Q: The target is a barstar (barnase inhibitor) domain-containing protein from Catonella, possibly just one domain of it.

Target sequence: MYTKYFDLKRRAVSMEEIVIDCGEMATKAMAHSYLEGVFNLEEDSITDTDTLLEYLLSIEDSTEITFEDVDLLEINLGEYGQEILDTFEQAEQSNENIKLV

Starting nanobody, numbered sequentially along the chain: EVQLVESGGGLVQPGGSLRLSCAASGFHFRFYAMSWVRQAPGKGLEWVSYINHLGDTINYADSVKGRFTISRDNSKNTLYLQMNSLRAEDTASYYCARVSSPDYVASVWGQGTLVTVSS

Here is the predicted structure of the unmutated complex.
Amino acid sequence: MYTKYFDLKRRAVSMEEIVIDCGEMATKAMAHSYLEGVFNLEEDSITDTDTLLEYLLSIEDSTEITFEDVDLLEINLGEYGQEILDTFEQAEQSNENIKLV
Amino acid sequence: EVQLVESGGGLVQPGGSLRLSCAASGFHFRFYAMSWVRQAPGKGLEWVSYINHLGDTINYADSVKGRFTISRDNSKNTLYLQMNSLRAEDTASYYCARVSSPDYVASVWGQGTLVTVSS
């Protein structure tokens, strides 16, 4: 009885693991399209960093996010690449379900 | 204005210890792999150590293994190098470097801090 309740609680926990390949974000338009694909969003769901933030704050599943080749954001997108990283960090601070690893 | 500022160098006797620090600013330090490199007077650059963004993948040059320890504190935007059992051959200017993917080539360098190991 006690053990069965314990097991059901453990199985209810879900975890999403997301790897963002920064090499796929060569332009602003490619970055938005890529992130829409990564998060299974409809076309034109992400149009700027404000809409990206709104989505990230809506995430309810425990989600770990890793960035690969992060220097490519600066190389390809310059200041906008920095805005993207700022947006993910802001989301991590405001949404307990997000962990940047 | 990405900046890396090294400190902690100085004069030390053989067998001594020093701890170097590298303060990072102007970029999101937590996302970048980092390295220490050194340059002995009149010589070329020598790679010393590497640490990934999480601190869970670490590598050392053979010449420093067992004596030097690289670490980072992402909450303080700081990279460290603990140097023990120092030898005269460790005399060099030490630089921290932000590692560029995919080739692990350093993309940003500090001004360096001088370590002199001498009796």
């Amino acid at each position: 009885m006690y053990t069965k309740y314990f097991d059901l609680k453990r199985r209810a926990v879900s975890m999403e693991e997301i790897v963002i390949d920064c090499g796929e974000m060569a332009t602003k338009a490619m970055a938005h399209s890529y992130l829409e694909g990564v998060f299974n969003l409809e076309e034109d769901s992400i149009t700027d960093t404000d809409t990206l933030l709104e989505y990230l704050l809506s995430i309810e599943d425990s989600t770990e996010i890793t960035f690969e080749d992060v220097d490519l954001l600066e190389i390809n997108l310059g200041e906008y690449g920095q805005e993207i990283l700022d947006t993910f960090e802001q989301a991590e601070q405001s949404n307990e379900n997000i962990k940047l690893v | 204005e990405v900046q890396l500022v090294e400190s902690g160098g100085g004069l030390v006797q053989p067998g001594g210890s020093l701890r170097l620090s590298c303060a990072a600013s102007g970029f999101h330090f937590r996302f970048y792999a980092m390295s220490w490199v050194r340059q002995a007077p009149g010589k070329g650059l020598e790679w010393v150590s590497y640490i990934n963004h999480l601190g869970d993948t670490i590598n050392y040059a053979d010449s420093v293994k067992g004596r030097f320890t690289i670490s980072r504190d992402n909450s303080k935007n700081t990279l460290y190098l603990q140097m023990n059992s120092l030898r005269a051959e460790d005399t060099a200017s030490y630089y921290c470097a932000r590692v560029s993917s995919p080739d692990y080539v350093a993309s940003v360098w500090g001004q360096g801090t001088l370590v002199t190991v001498s009796s």

A: All structures and binding effects here are computed, and only experiments could confirm them.

Q: What happens with proline in place of the binder's Phe31, in CDR1?

A: A large predicted loss. Phe31 lies against the target's Phe67, Val70, Leu85, Glu89 and Leu100, a mostly hydrophobic patch. With proline, no reliable complex emerges, probably because its small ring cannot cover that surface. The starting design remains the parent sequence.

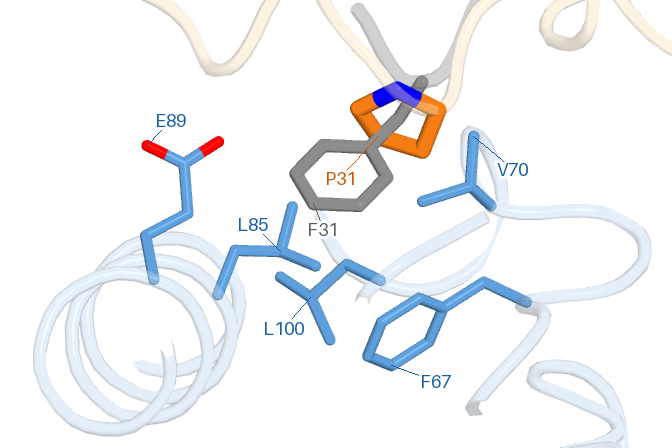
Proline in place of Phe31 near the target's Phe67, Val70 and Leu85, with the old side chain gray, the new one orange and target residues blue. Each close-up shows one of several predicted models, with close polar atoms joined by dashes; a bond that most other predictions lack is treated as absent in the text.

Q: And asparagine in place of Ser101, in CDR3?

A: Computed binding goes down. Serine rests against the target's Asp69, and its backbone hydrogen-bonds to the target's Asp71. Asparagine loses that bond and only grazes Asp69, suggesting that its amide fits poorly here. The edit is dropped.

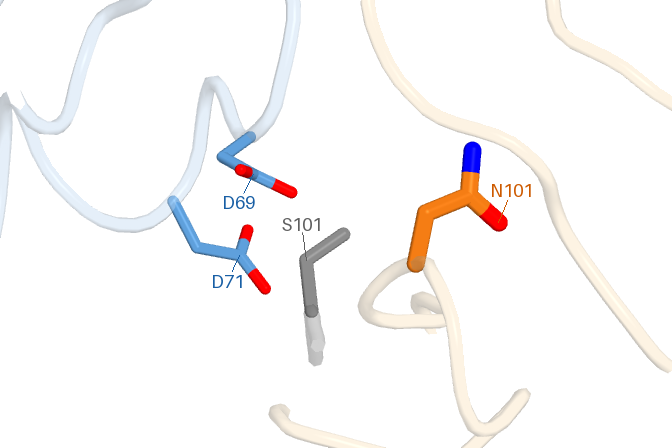
Asparagine in place of Ser101, beside the target's Asp69 and Asp71.

Q: What about aspartate in place of Phe31?

A: This is predicted to diminish binding sharply, and the nanobody's placement becomes uncertain. A short, charged side chain is costly to bury against hydrophobic residues, and the target's Glu89 may repel it too. Phenylalanine stays.

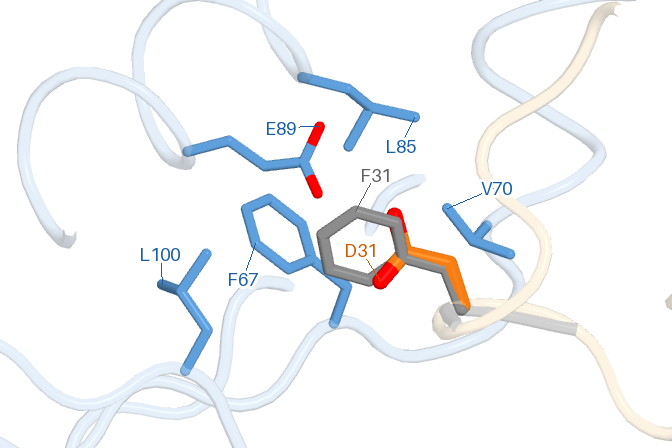
Aspartate in place of Phe31, overlaid on the earlier pose near the target's Phe67, Leu85 and Glu89.

Q: How does arginine in place of His53, in CDR2, fare?

A: It is expected to hurt badly. Histidine only brushes the target's Val101, yet the arginine candidate has no dependable binding arrangement. So light a contact doesn't explain the loss, though the longer side chain may lack room. The parent sequence stands.

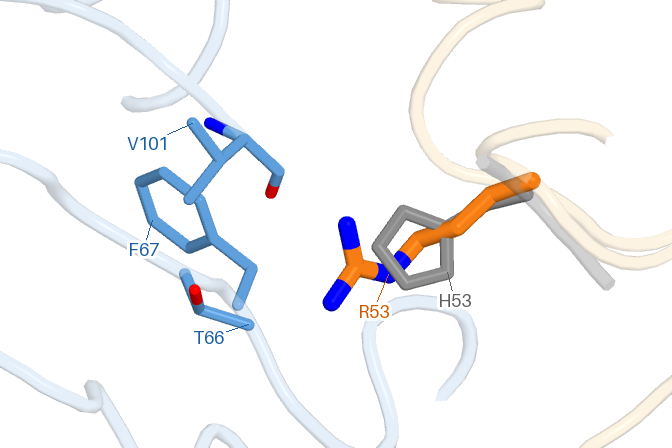
Arginine in place of His53, with the target's Thr66, Phe67 and Val101.

Q: Suppose CDR3 has proline in place of Ser101 and glycine in place of Tyr104?

A: The pair brings a predicted loss. Ser101 meets the target's Asp69 and Asp71, while Tyr104 has no lasting contact, and the edited nanobody cannot be placed with confidence. Proline restricts a backbone and glycine frees it, so the loop may change shape, but their effects can't be separated. This candidate is set aside.

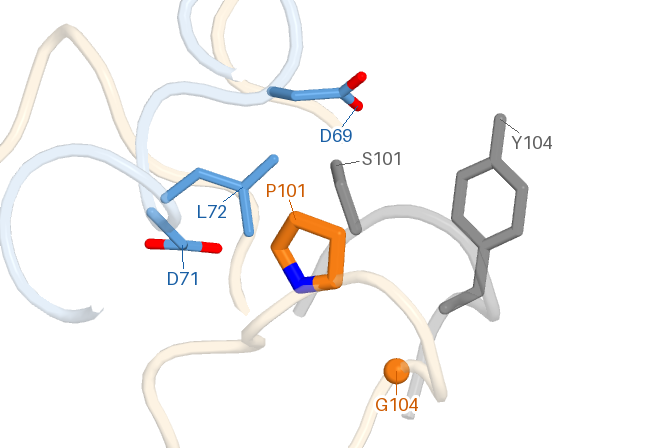
Proline in place of Ser101 and glycine in place of Tyr104, with the target's Asp69, Asp71 and Leu72.

Q: What of proline in place of Ser101, tyrosine in place of Pro102 and leucine in place of Ala106?

A: Computed binding goes up. Pro101 gives up serine's backbone hydrogen bond, as proline has no amide hydrogen, but fits against the target's Asp69 and Asp71. Tyr102 reaches the target's Asp69 and Leu72, where the old proline made no consistent contact. Position 106 has no steady partner before or after. The broader contact surface plausibly helps, though the credit belongs to the group. All three edits enter the parent sequence.

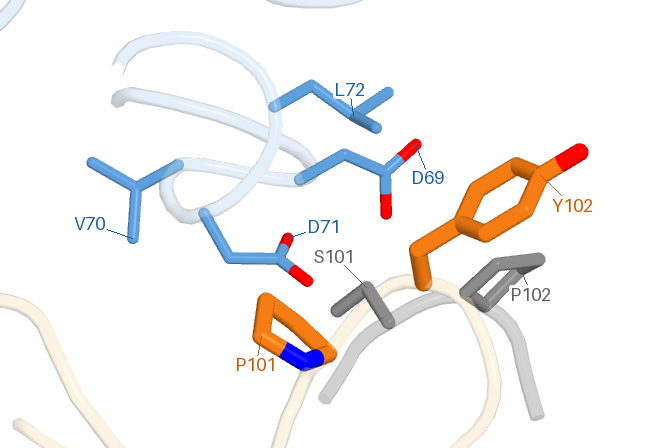
Proline in place of Ser101 and tyrosine in place of Pro102, near the target's Asp69, Asp71 and Leu72.

Q: How about glutamate in place of both Phe31 and Ser100?

A: A steep predicted loss, with no trustworthy model of the complex. The edits remove the ring from the hydrophobic patch and the hydroxyl that bonds to the target's Asp71. Both also put negative charge near target acids, Glu89 and Asp71, so either could be responsible. Neither is kept.

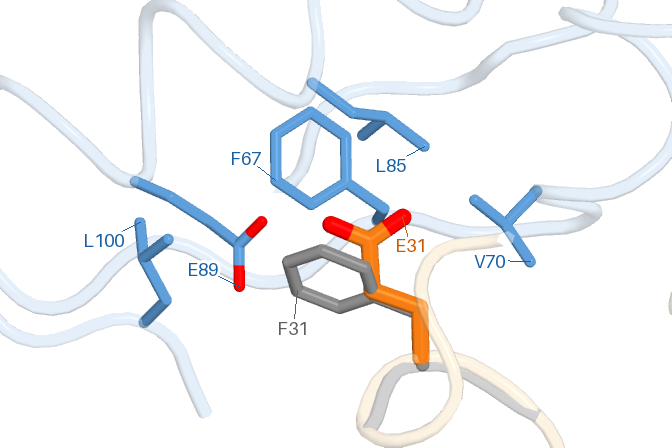
Glutamate in place of Phe31, superimposed on the earlier pose by the target's Phe67, Leu85 and Glu89.

Q: What does threonine in place of Ser107 do?

A: Computed binding is essentially unchanged. Neither residue at this CDR3 position keeps in touch with the target, so the extra methyl group seems to matter little. The parent sequence retains serine.

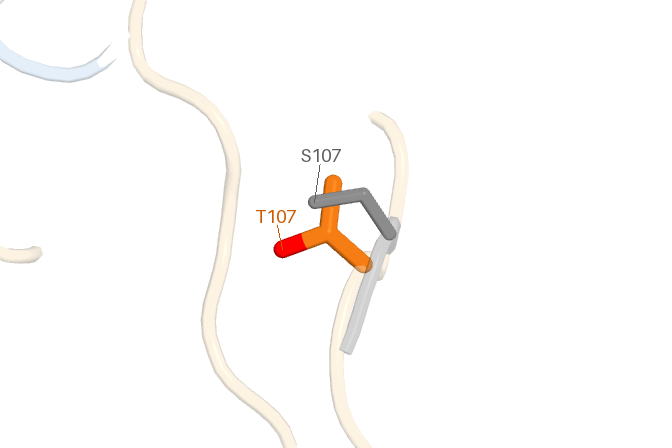
Threonine in place of Ser107, with no target residue near enough to show.

Q: And leucine in place of both Phe31 and Tyr32, with tyrosine in place of Pro101?

A: Together they are expected to hurt a great deal. In the parent sequence, Phe31 covers the hydrophobic patch, Tyr32 lies on the target's Val70 and Asp71, and Pro101 meets its Asp69 and Asp71. The candidate has no well-defined pose. Leucine may be a poor substitute for flat aromatic rings, or tyrosine may crowd position 101. None is carried forward.

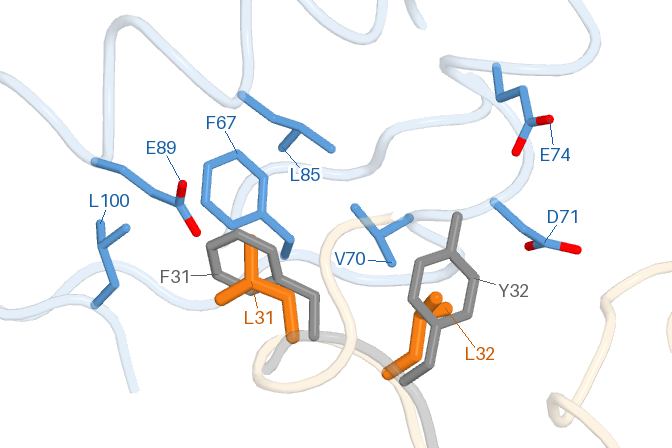
Leucine in place of Phe31 and Tyr32, near the target's Phe67, Val70, Asp71 and Leu85.

Q: What follows from isoleucine in place of Arg30, tyrosine in place of Phe31 and glutamine in place of Arg98?

A: Computed binding falls far, and the docking becomes unreliable. Arg30 forms salt bridges with the target's Glu89 and Glu92 and hydrogen-bonds to the backbone of its Leu100. Arg98, in CDR3, pairs with the target's Glu74. Neutral replacements cannot make those salt bridges, and tyrosine adds a hydroxyl at the hydrophobic patch. Any of these could contribute, and all are discarded.

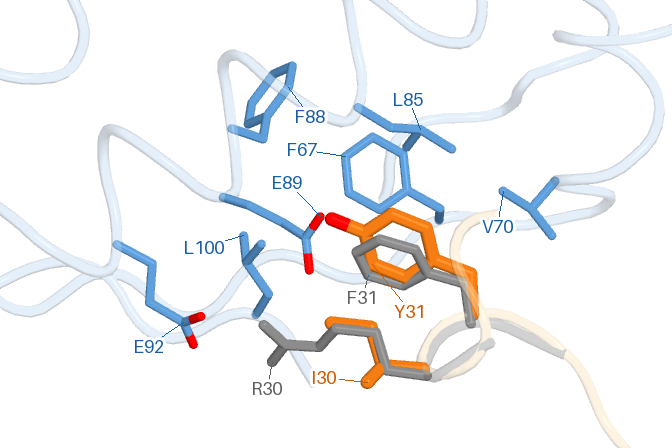
Isoleucine in place of Arg30 and tyrosine in place of Phe31, laid onto the earlier pose near the target's Phe67, Glu89, Glu92 and Leu100.

Q: What about serine in place of Asp103 and threonine in place of Val105?

A: These CDR3 edits are predicted to boost binding. Asp103 has no stable contact, whereas Ser103 hydrogen-bonds to the target's Asp71 through both side chain and backbone. The binder's Tyr102 gains a backbone bond to Asp71 as well, while its Ser100 loses one. Removing a negative charge may let the loop settle around that aspartate. Position 105 still has no regular partner, although an indirect role for threonine is possible. Both edits join the parent sequence.

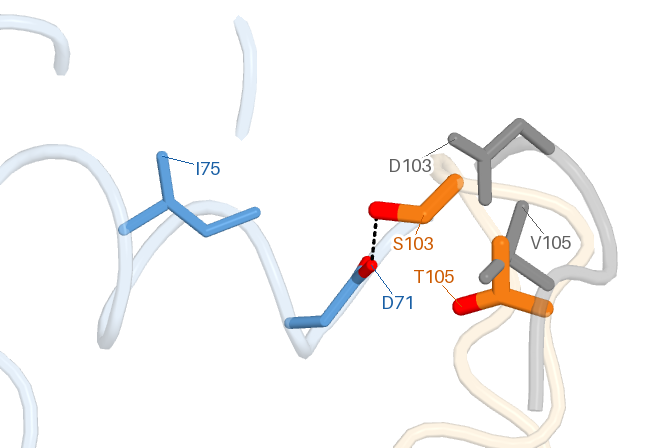
Serine in place of Asp103 and threonine in place of Val105, with the target's Asp71 and Ile75.

Q: Suppose CDR1 has lysine in place of His28, isoleucine in place of Arg30 and lysine in place of Tyr32?

A: The predicted loss is large, and no convincing complex forms. His28 hydrogen-bonds to the target's Gln82 and Asp86 and leans on its Leu85. The candidate gives up that histidine, Arg30's salt bridges and Tyr32's ring at once. Positive charge alone apparently cannot replace these specific fits, even on an acidic surface. The parent sequence is unchanged.

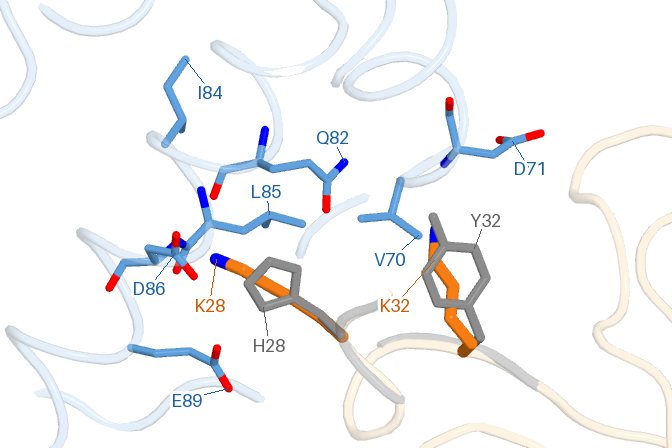
Lysine in place of His28 and Tyr32, overlaid on the earlier pose with the target's Val70, Asp71, Gln82 and Asp86.

Q: How does histidine in place of Pro101 turn out?

A: It is predicted to diminish binding greatly. Proline sits against the target's Asp69 and Asp71, but histidine hardly reaches either. The neighboring Tyr102 also loses its contact with Asp69 and its backbone bond to Asp71. The binder's Ser100 trades packing on Asp71 for a hydrogen bond, seemingly too little compensation. A compact residue may position this loop better, and proline stays.

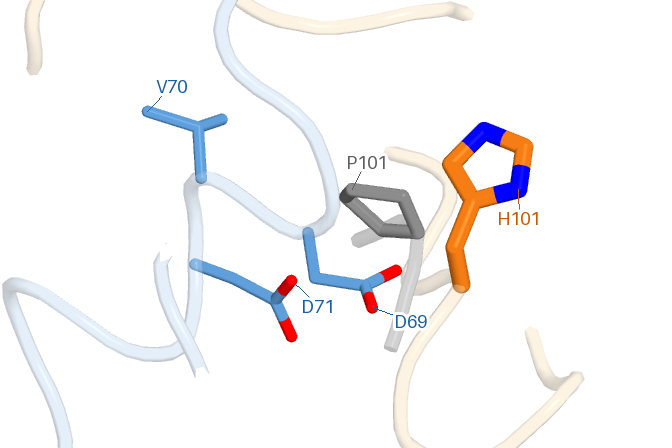
Histidine in place of Pro101, beside the target's Asp69, Val70 and Asp71.

Q: And tryptophan in place of Ser100, with arginine in place of Tyr102?

A: Computed binding drops steeply, leaving the pose in doubt. The small serine sits against the target's Asp71, where tryptophan may not fit. Arginine could suit the nearby acids, but it removes the ring lying on the target's Asp69 and Leu72. The blame can't be divided, and neither edit is retained.

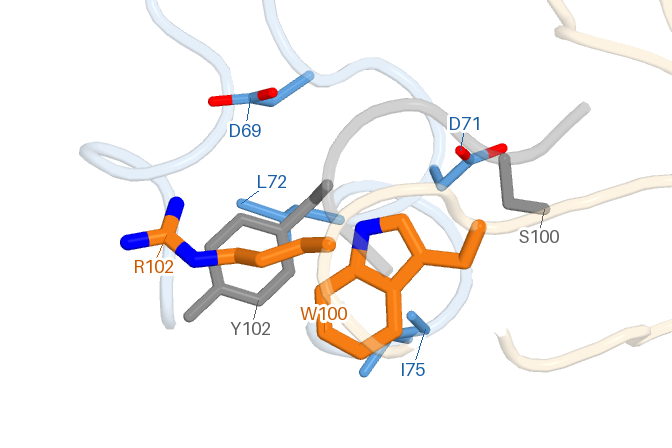
Tryptophan in place of Ser100 and arginine in place of Tyr102, near the target's Asp69, Asp71 and Leu72.

Q: What happens with glycine in place of Tyr104 on its own?

A: A predicted gain. Neither residue holds a contact with the target, and the binder actually loses Ser100's packing and Ser103's backbone bond, both with the target's Asp71. The contacts therefore don't explain the result. Glycine may ease strain in this version of CDR3; the same edit was part of a predicted loss in the earlier loop, so context may matter. It goes into the parent sequence.

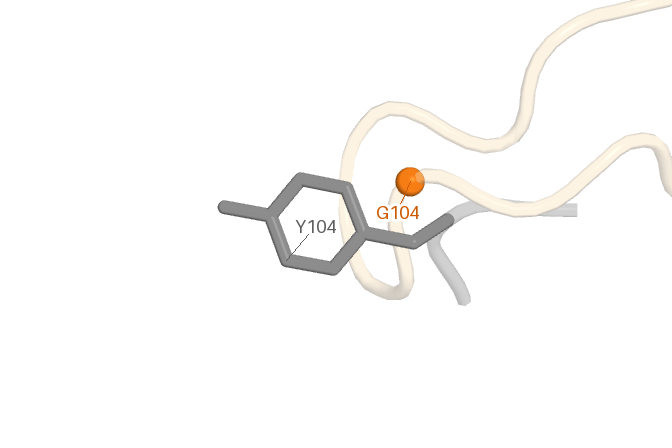
Glycine in place of Tyr104, with no target residue within drawing range.

Q: What of tyrosine in place of Phe31 and methionine in place of Tyr102?

A: The pair is expected to hurt severely, and the binding mode is unresolved. An added hydroxyl may be unwelcome at the hydrophobic patch, while flexible methionine may cover the target's Asp69 and Leu72 less well than a ring. Tyrosine at 31 has now appeared in two large predicted losses, though never alone. Both edits are dropped.

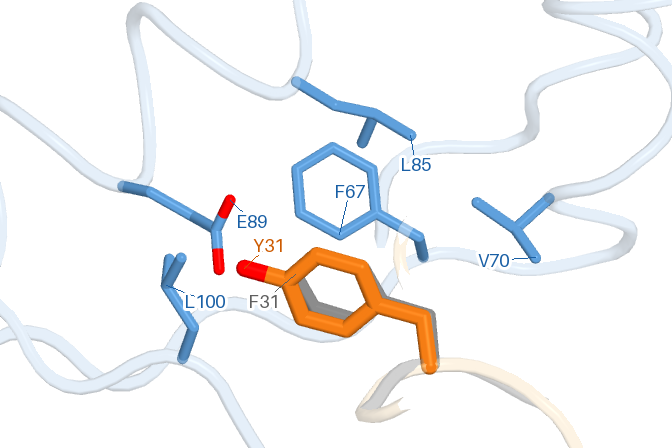
Tyrosine in place of Phe31, superimposed on the earlier pose near the target's Phe67, Val70, Leu85 and Leu100.

Q: How about glycine in place of Arg30, isoleucine in place of Pro101 and glutamate in place of Tyr102?

A: Computed binding goes far down, with no credible placement on the target. Glycine cannot form the salt bridges to the target's Glu89 and Glu92, isoleucine lacks proline's backbone constraint, and glutamate brings negative charge toward the target's Asp69 and Asp71. Each is a plausible cause, and the parent sequence holds.

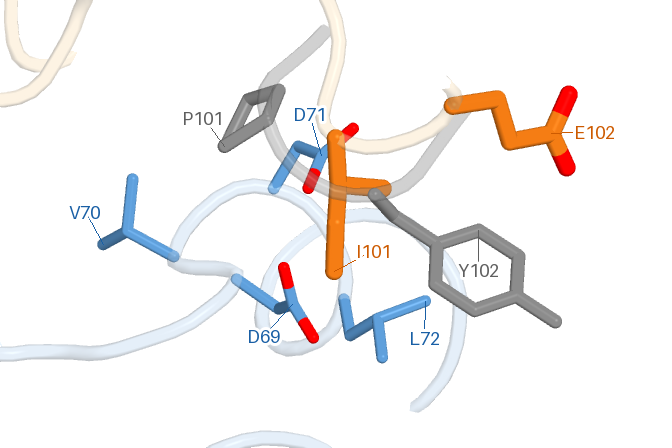
Isoleucine in place of Pro101 and glutamate in place of Tyr102, laid onto the earlier pose by the target's Asp69, Asp71 and Leu72.

Q: And isoleucine in place of Phe31, with threonine in place of Leu54?

A: A large predicted loss, again without a dependable complex. Branched isoleucine may not span the patch that phenylalanine covers. In CDR2, Leu54 rests on the target's Val101, and threonine is shorter and more polar. Both contacts could suffer, and neither edit is adopted.

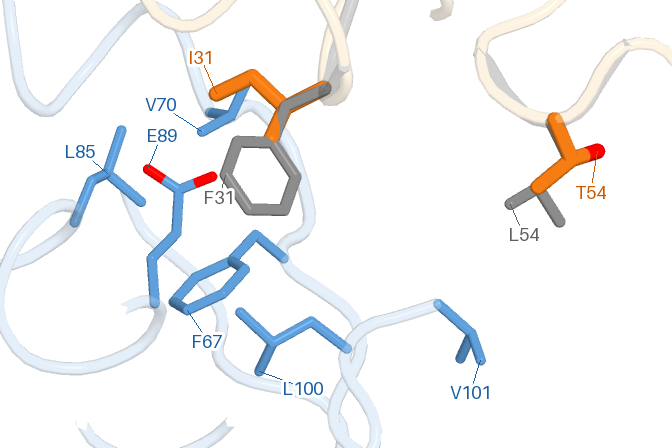
Isoleucine in place of Phe31 and threonine in place of Leu54, overlaid on the earlier pose with the target's Phe67, Leu85, Leu100 and Val101.

Q: What does histidine in place of Tyr32 do?

A: It is predicted to diminish binding markedly. Tyrosine touches the target's Val70 and Asp71, whereas histidine keeps only Val70, and the binder's Tyr102 loses its contact with the target's Asp69. The larger ring may help support CDR3 as well as meeting the target. Tyrosine stays.

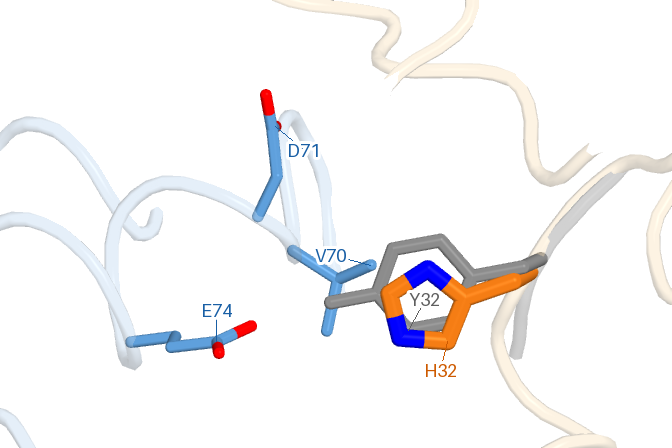
Histidine in place of Tyr32, near the target's Val70, Asp71 and Glu74.

Q: Which design comes out best overall?

A: The parent sequence as it now stands, with a confidently modelled interface and a large predicted gain over the start. Its edits all lie in CDR3, which now carries Pro101, Tyr102, Ser103, Gly104, Thr105 and Leu106.

Final sequence: EVQLVESGGGLVQPGGSLRLSCAASGFHFRFYAMSWVRQAPGKGLEWVSYINHLGDTINYADSVKGRFTISRDNSKNTLYLQMNSLRAEDTASYYCARVSPYSGTLSVWGQGTLVTVSS

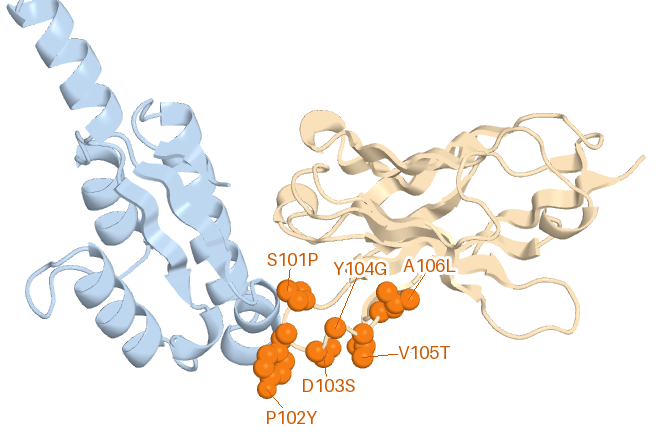
The whole final complex, with the target pale blue, the binder pale orange and side chains that differ from the start as orange spheres.

Q: What does this target want from a binder?

A: The predictions favor phenylalanine at binder position 31, covering the target's Phe67, Val70, Leu85 and Leu100, and tyrosine at 32, against its Val70 and Asp71. Around these, the binder's Arg30 pairs with the target's Glu89 and Glu92, Arg98 pairs with Glu74, His28 hydrogen-bonds to Gln82, Asp86 and Glu89, and Leu54 covers Val101. Those four look worth keeping, though they were only changed alongside other edits.

In CDR3, the predictions favor compact residues at 100 and 101 and an aromatic one at 102. The binder's Ser100 and the backbone of Tyr102 hydrogen-bond to the target's Asp71, while Pro101 and Tyr102 cover its Asp69, Asp71 and Leu72. Small, uncharged residues at 103 and 104 suit this loop, although neither holds a steady contact in the final model.

The predictions argue against replacing Phe31, shrinking Tyr32, giving up the arginines, putting arginine at 53, adding bulk at 100 or 101, and placing acidic side chains against this already acidic surface.